The target is the Photosynthesis system II assembly factor Ycf48/Hcf136-like domain-containing protein from the Chryseobacterium group.

Target sequence: MSQIIKFKENYIRICSTNSSHLLQSTDRGKSWELLFDGTFMMNSIMKIACDDKIILLDSNKGYFISKSGMFWIKYVDLEQIEDLADEN

Starting minibinder: QHRVIISAVVYEEGGRIYLSILLKKGTVLPFTLKEKHKNKIIKALEKYPSENPSNSEKLLNEIDEIVKQ

Predicted complex (target, then binder):
């Protein structure tokens, strides 16, 4: 299921035709452009969540953190991140 | 100054630290990092938003300088 989050002034969602991509909209959802091409790192992004400072990406390869949506860190210390990712 | 970064990921695998950068033309630039480079690389990534082409070149140059150390 596609999820849209608001991060700062932009909308971000998982691409419906390629689940390894994130799309960004700077015009409130009228048009979408590629924000993150994750195909070199993962097969599928399953969930995204954010607060006012970070974005959390839950994927088939683990959790990734970004402060921009473009640069990501696969990080081992994930306890605080689980609160943002809607624990399963 | 003609390279545009689309994506970058810092990750650990097999006890090693890697940085992979995807460029607009589809090229992936791989870096193997030492532990002492990790935080400097992360700070550099946070300092330069990738949407501006001039920021991409500044970031790539800074990364090159960091990994030389």
């Amino acid at each position: 299921m596609s999820q849209i989050i608001k991060f700062k002034e932009n909308y971000i969602r998982i691409c419906s035709t390629n689940s390894s991509h994130l799309l960004q909209s700077t015009d409130r959802g009228k048009s979408w452009e590629l924000l993150f091409d994750g195909t070199f790192m993962m097969n599928s992004i399953m969930k995204i969540a954010c607060d006012d400072k970070i974005i959390l990406l839950d994927s088939n390869k683990g959790y990734f953190i970004s402060k921009s949506g473009m640069f990501w860190i696969k990080y081992v210390d994930l306890e605080q991140i689980e609160d943002l990712a809607d624990e399963n | 100054q003609h390279r545009v970064i689309i994506s970058a990921v810092v990750y650990e695998e097999g006890g090693r630290i890697y940085l992979s950068i995807l460029l607009k033309k589809g090229t992936v630039l791989p870096f193997t990092l030492k532990e002492k480079h990790k935080n400097k690389i992360i700070k550099a990534l946070e300092k330069y938003p990738s949407e501006n082409p001039s920021n991409s070149e500044k970031l790539l140059n800074e990364i090159d300088e960091i990994v030389k150390q």

All structures and binding effects described here are computed predictions, and none has been measured.

## Variant 1: position 11

Q: With the starting design as the template, what does p.Tyr11Phe do in the binder's first strand?

A: Computed binding stays about level, and the template is kept. Either ring rests against target Met41 and Lys74, which suggests that the tyrosine hydroxyl adds little.

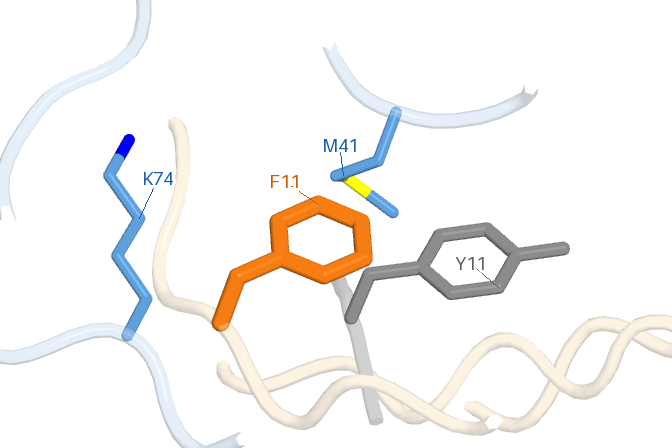
The p.Tyr11Phe swap beside target Met41 and Lys74, with the old side chain gray, the new one orange and target residues blue. Here and below, any dashes link polar atoms that lie close in one sampled model; the text counts only contacts that most of the models share.

## Variant 2: position 8

Q: How does p.Ala8Lys, in the same strand, fare?

A: It is predicted to impair binding. Binder Ala8 touches target Phe71 and forms backbone hydrogen bonds with target Met70 and Trp72, as paired strands do. The variant cannot be placed reliably, but a long, charged side chain plausibly crowds this pairing.

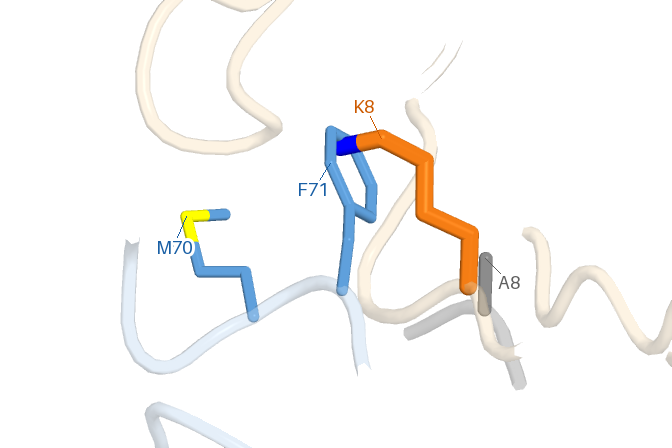
The p.Ala8Lys variant laid onto the template's pose, near target Met70 and Phe71.

## Variant 3: position 10

Q: What follows from p.Val10Asn, further along that strand?

A: Computed binding goes down. Binder Val10 continues the backbone pairing with target Trp72 and Lys74, and its side chain meets target Ile73. No dependable pose emerges with asparagine, which is polar and less inclined to form strands, so both roles may suffer.

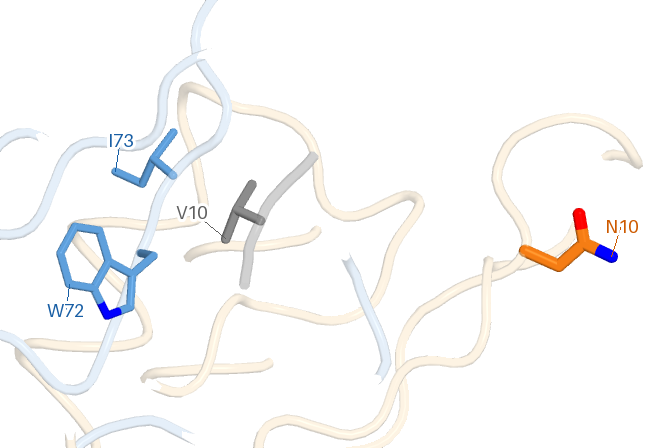
The p.Val10Asn variant overlaid on the template's pose, with target Trp72 and Ile73.

## Variant 4: positions 9 and 10

Q: What if neighboring strand residues both grow, in p.Val9Met/p.Val10Trp?

A: The modelled interface deteriorates. Binder Val9 sits among target Phe36, Phe40, Met41, Phe64 and Trp72, a hydrophobic cluster. Larger side chains might overfill this site or the one beside target Ile73, but the pose is uncertain and neither swap can be singled out.

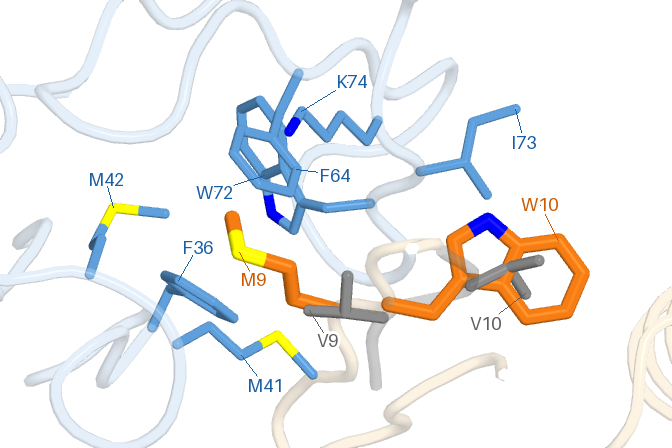
The p.Val9Met/p.Val10Trp swaps among target Phe36, Met41, Phe64, Trp72 and Ile73.

## Variant 5: position 8

Q: What does a negative charge do in the first strand, with p.Ala8Glu?

A: The swap is predicted to impair binding, and it leaves no trustworthy pose. Since both lysine and glutamate do worse than alanine, the likely problem is bulk or buried charge of either sign next to target Phe71.

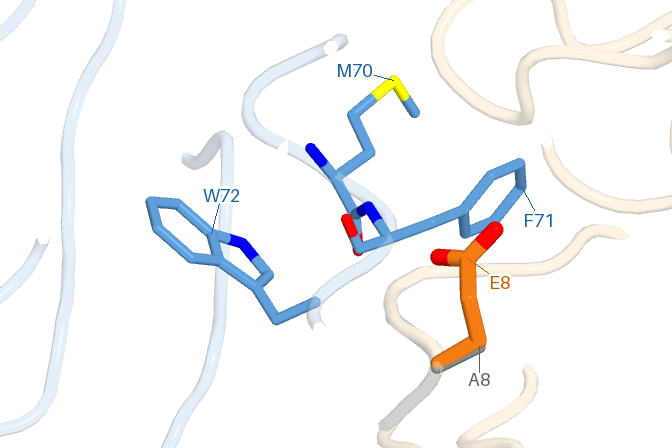
The p.Ala8Glu variant laid onto the template's pose, by target Met70, Phe71 and Trp72.

## Variant 6: position 46

Q: Does shortening an acid in the binder's first helix, p.Glu46Asp, matter?

A: Predicted binding is essentially unchanged, so the template stays. Aspartate preserves the salt bridge to target Lys67. Binder Ser50 loses contact with target Phe71 at no evident cost.

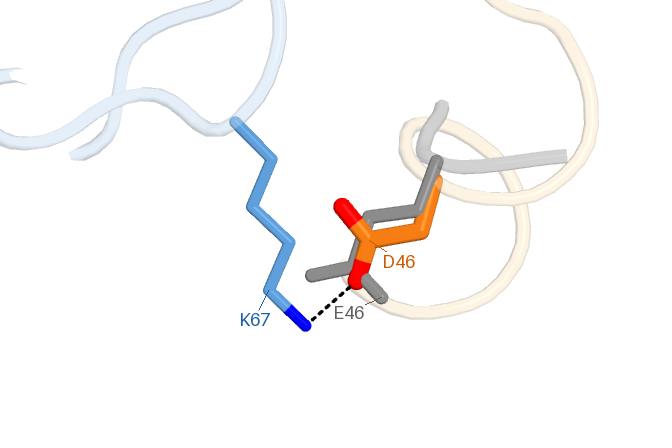
The p.Glu46Asp swap next to target Lys67.

## Variant 7: positions 42 and 45

Q: What comes of p.Ile42Glu/p.Leu45Ile in that helix?

A: Computed binding drops. In the template, binder Ile42 lies against target Ile73, and binder Leu45 against target Phe71. The variant has no reliable placement; a charge facing this greasy surface, the altered branching at position 45, or both could be responsible.

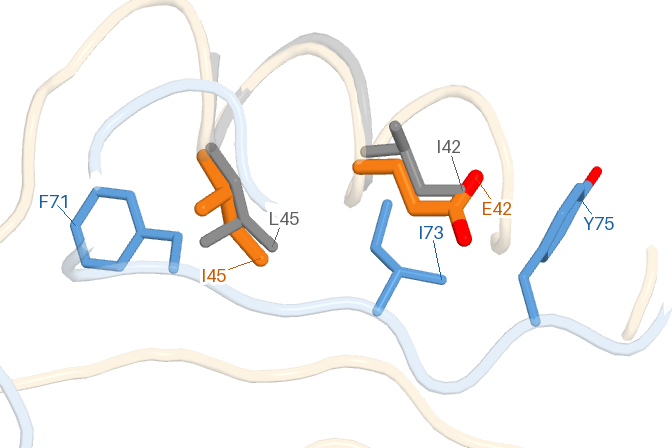
The p.Ile42Glu/p.Leu45Ile variant overlaid on the template's pose, with target Phe71, Ile73 and Tyr75.

## Variant 8: position 45

Q: How does an aromatic ring in the helix, p.Leu45Phe, fare?

A: It is predicted to improve binding greatly, and this variant becomes the template. Where leucine met only target Phe71, phenylalanine also reaches target Met70, probably covering the nonpolar patch more fully. The pose shifts too: binder Ile6 meets target Leu35, while binder Ser7 leaves target Phe36, Asp37 and Phe40 for Met70 and the backbone of Leu35.

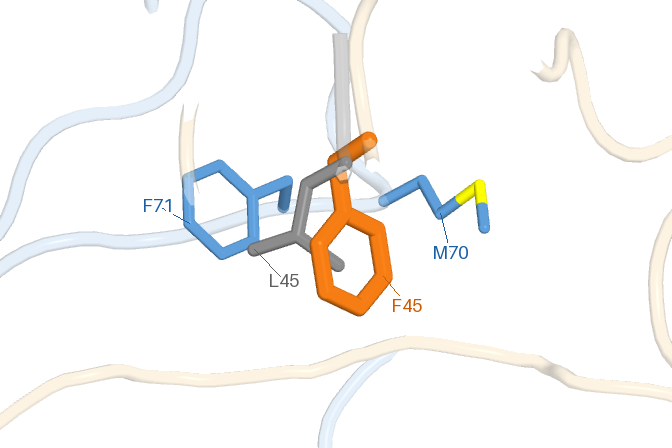
The p.Leu45Phe swap by target Met70 and Phe71, with the old binder laid onto the new pose.

## Variant 9: positions 19 and 28

Q: What is the effect of p.Leu19Gln/p.Val28Ile, in the second and third strands?

A: The modelled interface deteriorates sharply, with no dependable pose. Binder Val28 contacts target Phe40, whereas binder Leu19 only grazes target Phe71. A polar glutamine might disturb the binder's own core, though its effect cannot be separated from that of the bulkier isoleucine.

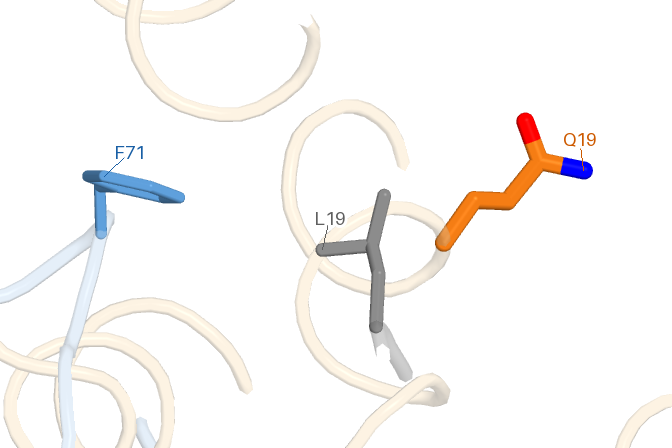
The p.Leu19Gln swap near target Phe71, with the variant laid onto the template's pose.

## Variant 10: position 45

Q: What happens when p.Phe45Tyr adds a hydroxyl to the ring in the helix?

A: Computed binding goes down, so phenylalanine stays. Tyrosine keeps target Phe71 but loses Met70, and a shift in pose returns binder Ser7 to target Phe36 and Asp37. The hydroxyl may be awkward to bury on this nonpolar patch.

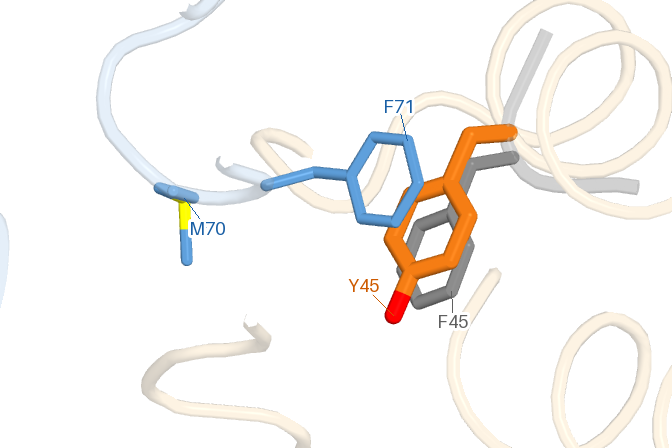
The p.Phe45Tyr swap beside target Met70 and Phe71.

## Variant 11: position 20

Q: How does p.Ser20Lys, in the second strand, compare with the template?

A: The modelled interface improves, and the swap is carried forward. Serine had no lasting target contact, but lysine reaches target Phe40, presumably laying its hydrocarbon stem against the ring. The pose also moves: binder Ile6 leaves target Leu35, and binder Ser7 regains target Phe36, Phe40 and the backbone of Asp37.

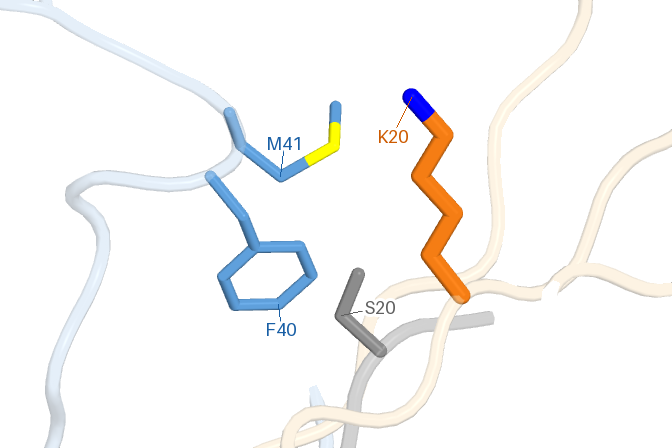
The p.Ser20Lys swap with target Phe40 and Met41.

## Variant 12: positions 10 and 50

Q: What do leucines in the first strand and a loop, p.Val10Leu/p.Ser50Leu, do?

A: Computed binding goes up, making this the new template. Binder Val10 by now rests on target Phe71; leucine adds target Ile73 and preserves the backbone pairing. Binder Leu50 settles against target Met70, which serine only brushed. The added hydrophobic packing seems to outweigh binder Val9 losing target Trp72 and binder Ile42 losing target Phe71, but the credit belongs to the pair.

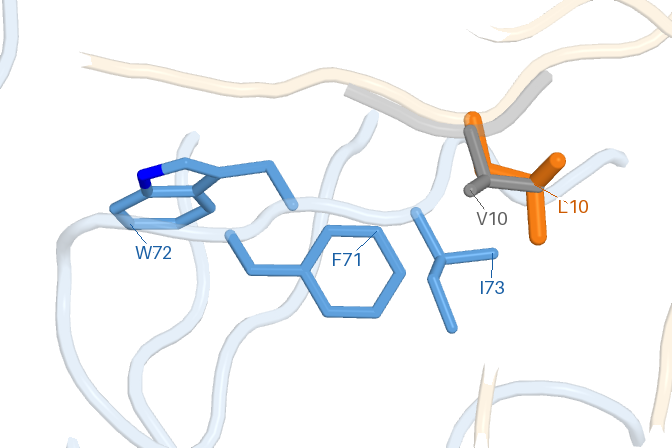
The p.Val10Leu swap alongside target Phe71, Trp72 and Ile73.

## Variant 13: positions 11 and 46

Q: How do positive charges in strand and helix, p.Tyr11Arg/p.Glu46Lys, fare?

A: They are predicted to impair binding severely. Binder Arg11 contacts target Met41 and Phe64, but gives up target Lys74 and approaches the like charge of target Lys61. Binder Lys46 touches target Ala85 in place of the salt bridge to Lys67. Repulsion and loss of the aromatic ring are both plausible causes.

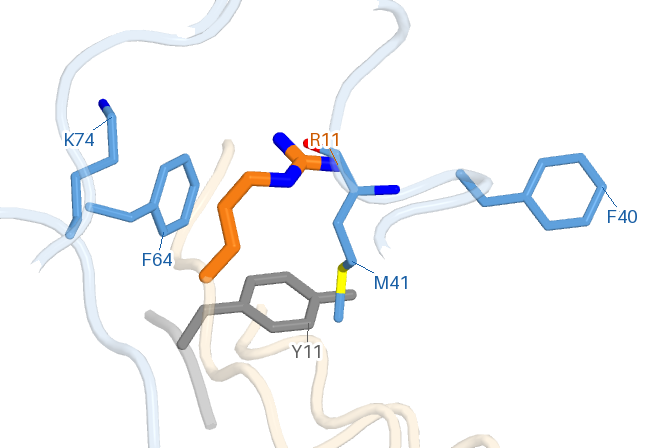
The p.Tyr11Arg swap among target Phe40, Met41, Phe64 and Lys74.

## Variant 14: position 7

Q: What does a large ring early in the first strand, p.Ser7Tyr, bring?

A: Computed binding falls steeply. Tyrosine retains serine's contacts, including the hydrogen bond to the backbone of target Asp37, and adds packing against target Leu35 and Asp37. Binder Leu22, however, loses target Asp37. Crowding is possible, but the contacts do not explain so large a drop.

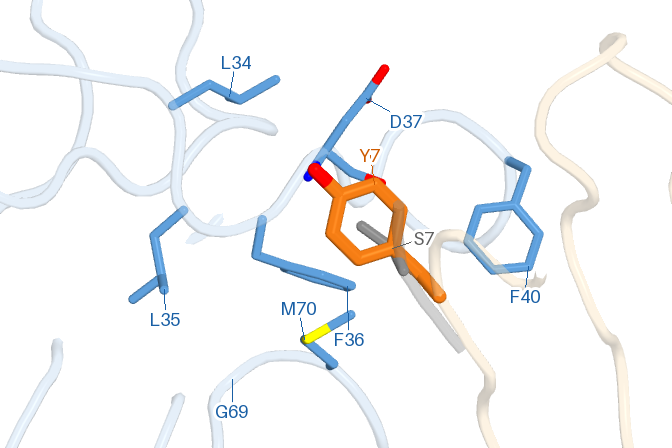
The p.Ser7Tyr swap near target Leu35, Phe36, Asp37 and Phe40.

## Variant 15: positions 42 and 50

Q: What results from p.Ile42Val/p.Leu50Tyr, in helix and loop?

A: The modelled interface deteriorates markedly. The shorter binder Val42 touches target Phe71 instead of Ile73. Binder Tyr50 stays on target Met70 and adds hydrogen bonds to the backbone of Met70 and Phe71. Less cover on target Ile73 or a poorly accommodated ring may outweigh those bonds.

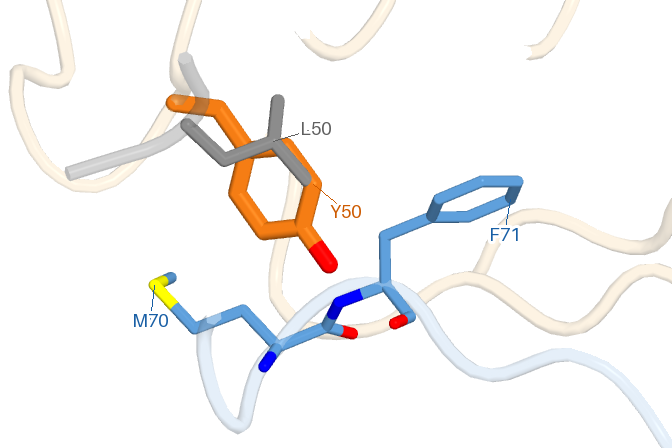
The p.Leu50Tyr swap beside target Met70 and Phe71.

## Variant 16: position 6

Q: How does p.Ile6Arg, at the start of the first strand, turn out?

A: Computed binding holds roughly steady, and the swap is not adopted. Isoleucine merely skims the target, while arginine lies against target Leu34 and Asp37. This position appears peripheral enough to tolerate a charge.

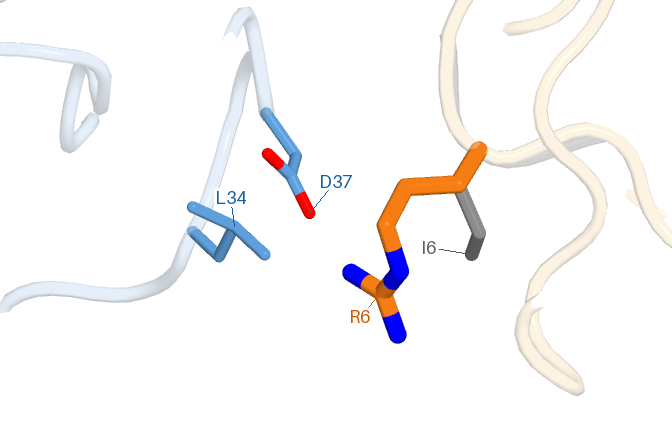
The p.Ile6Arg swap with target Leu34 and Asp37.

## Variant 17: position 46

Q: What happens when p.Glu46Gln neutralizes the acid in the helix?

A: Predicted binding hardly moves, and the template stands. The salt bridge to target Lys67 gives way to a contact with target Glu87. That bridge therefore seems dispensable, and its loss alone is unlikely to explain variant 13.

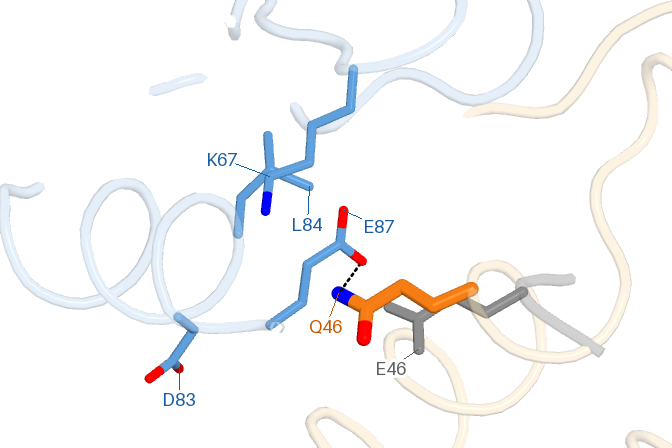
The p.Glu46Gln swap among target Lys67, Asp83, Leu84 and Glu87.

## Variant 18: positions 10 and 50

Q: What about a larger strand residue with a smaller loop residue, p.Leu10Phe/p.Leu50Ala?

A: The pair is predicted to impair binding and is set aside. Binder Phe10 keeps leucine's partners, whereas binder Ala50 scarcely reaches target Met70. Lost loop packing is the visible change, although a less comfortable fit for the ring cannot be excluded.

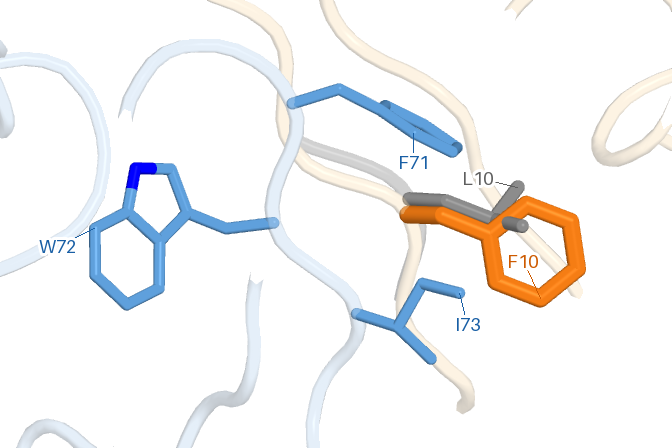
The p.Leu10Phe swap alongside target Phe71, Trp72 and Ile73.

## What the predictions favor

The best design is variant 12, which carries p.Val10Leu/p.Ser20Lys/p.Leu45Phe/p.Ser50Leu. Its interface is modelled with confidence, and its predicted binding is far better than that of the starting design.

Final sequence: QHRVIISAVLYEEGGRIYLKILLKKGTVLPFTLKEKHKNKIIKAFEKYPLENPSNSEKLLNEIDEIVKQ

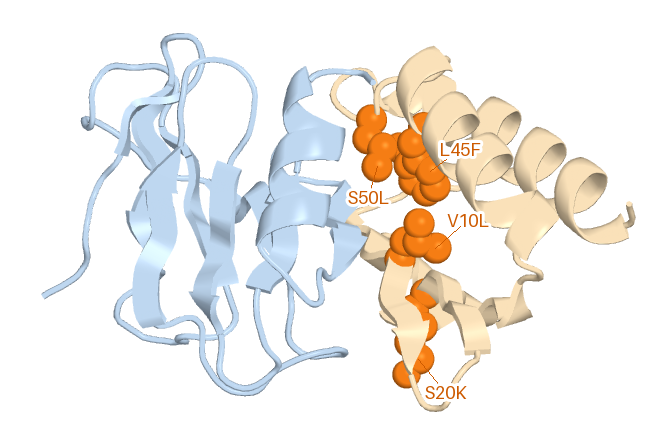
The whole final complex, with the target pale blue, the binder pale orange and side chains that differ from the start as orange spheres.

The predictions favor a binder strand that pairs, through the backbone at positions 8 and 10, with target Met70, Trp72 and Lys74. Along this strand they favor small residues at 7 and 8, valine at 9 in the target's hydrophobic cluster, an aliphatic residue such as leucine at 10, and tyrosine or phenylalanine at 11.

Around the strand, they favor covering the target's nonpolar surface. Binder Phe45, the single swap with the largest predicted gain, sits on target Phe71, with binder Ile42 on target Ile73 and binder Leu50 on target Met70. The long side chain of binder Lys20 joins Leu22 and Val28 over target Phe40. Binder positions 6 and 46 allow more freedom.

The models argue against charged bulk at binder position 8, asparagine at 10, and tyrosine at 7 or 45. Polar residues at 19 and 42, positive charges at 11 and 46, and tyrosine or alanine at 50 are also suspect, though each was tried only alongside another swap. Extra contacts alone do not ensure better predicted binding; the size and polarity of the side chain must also suit the site.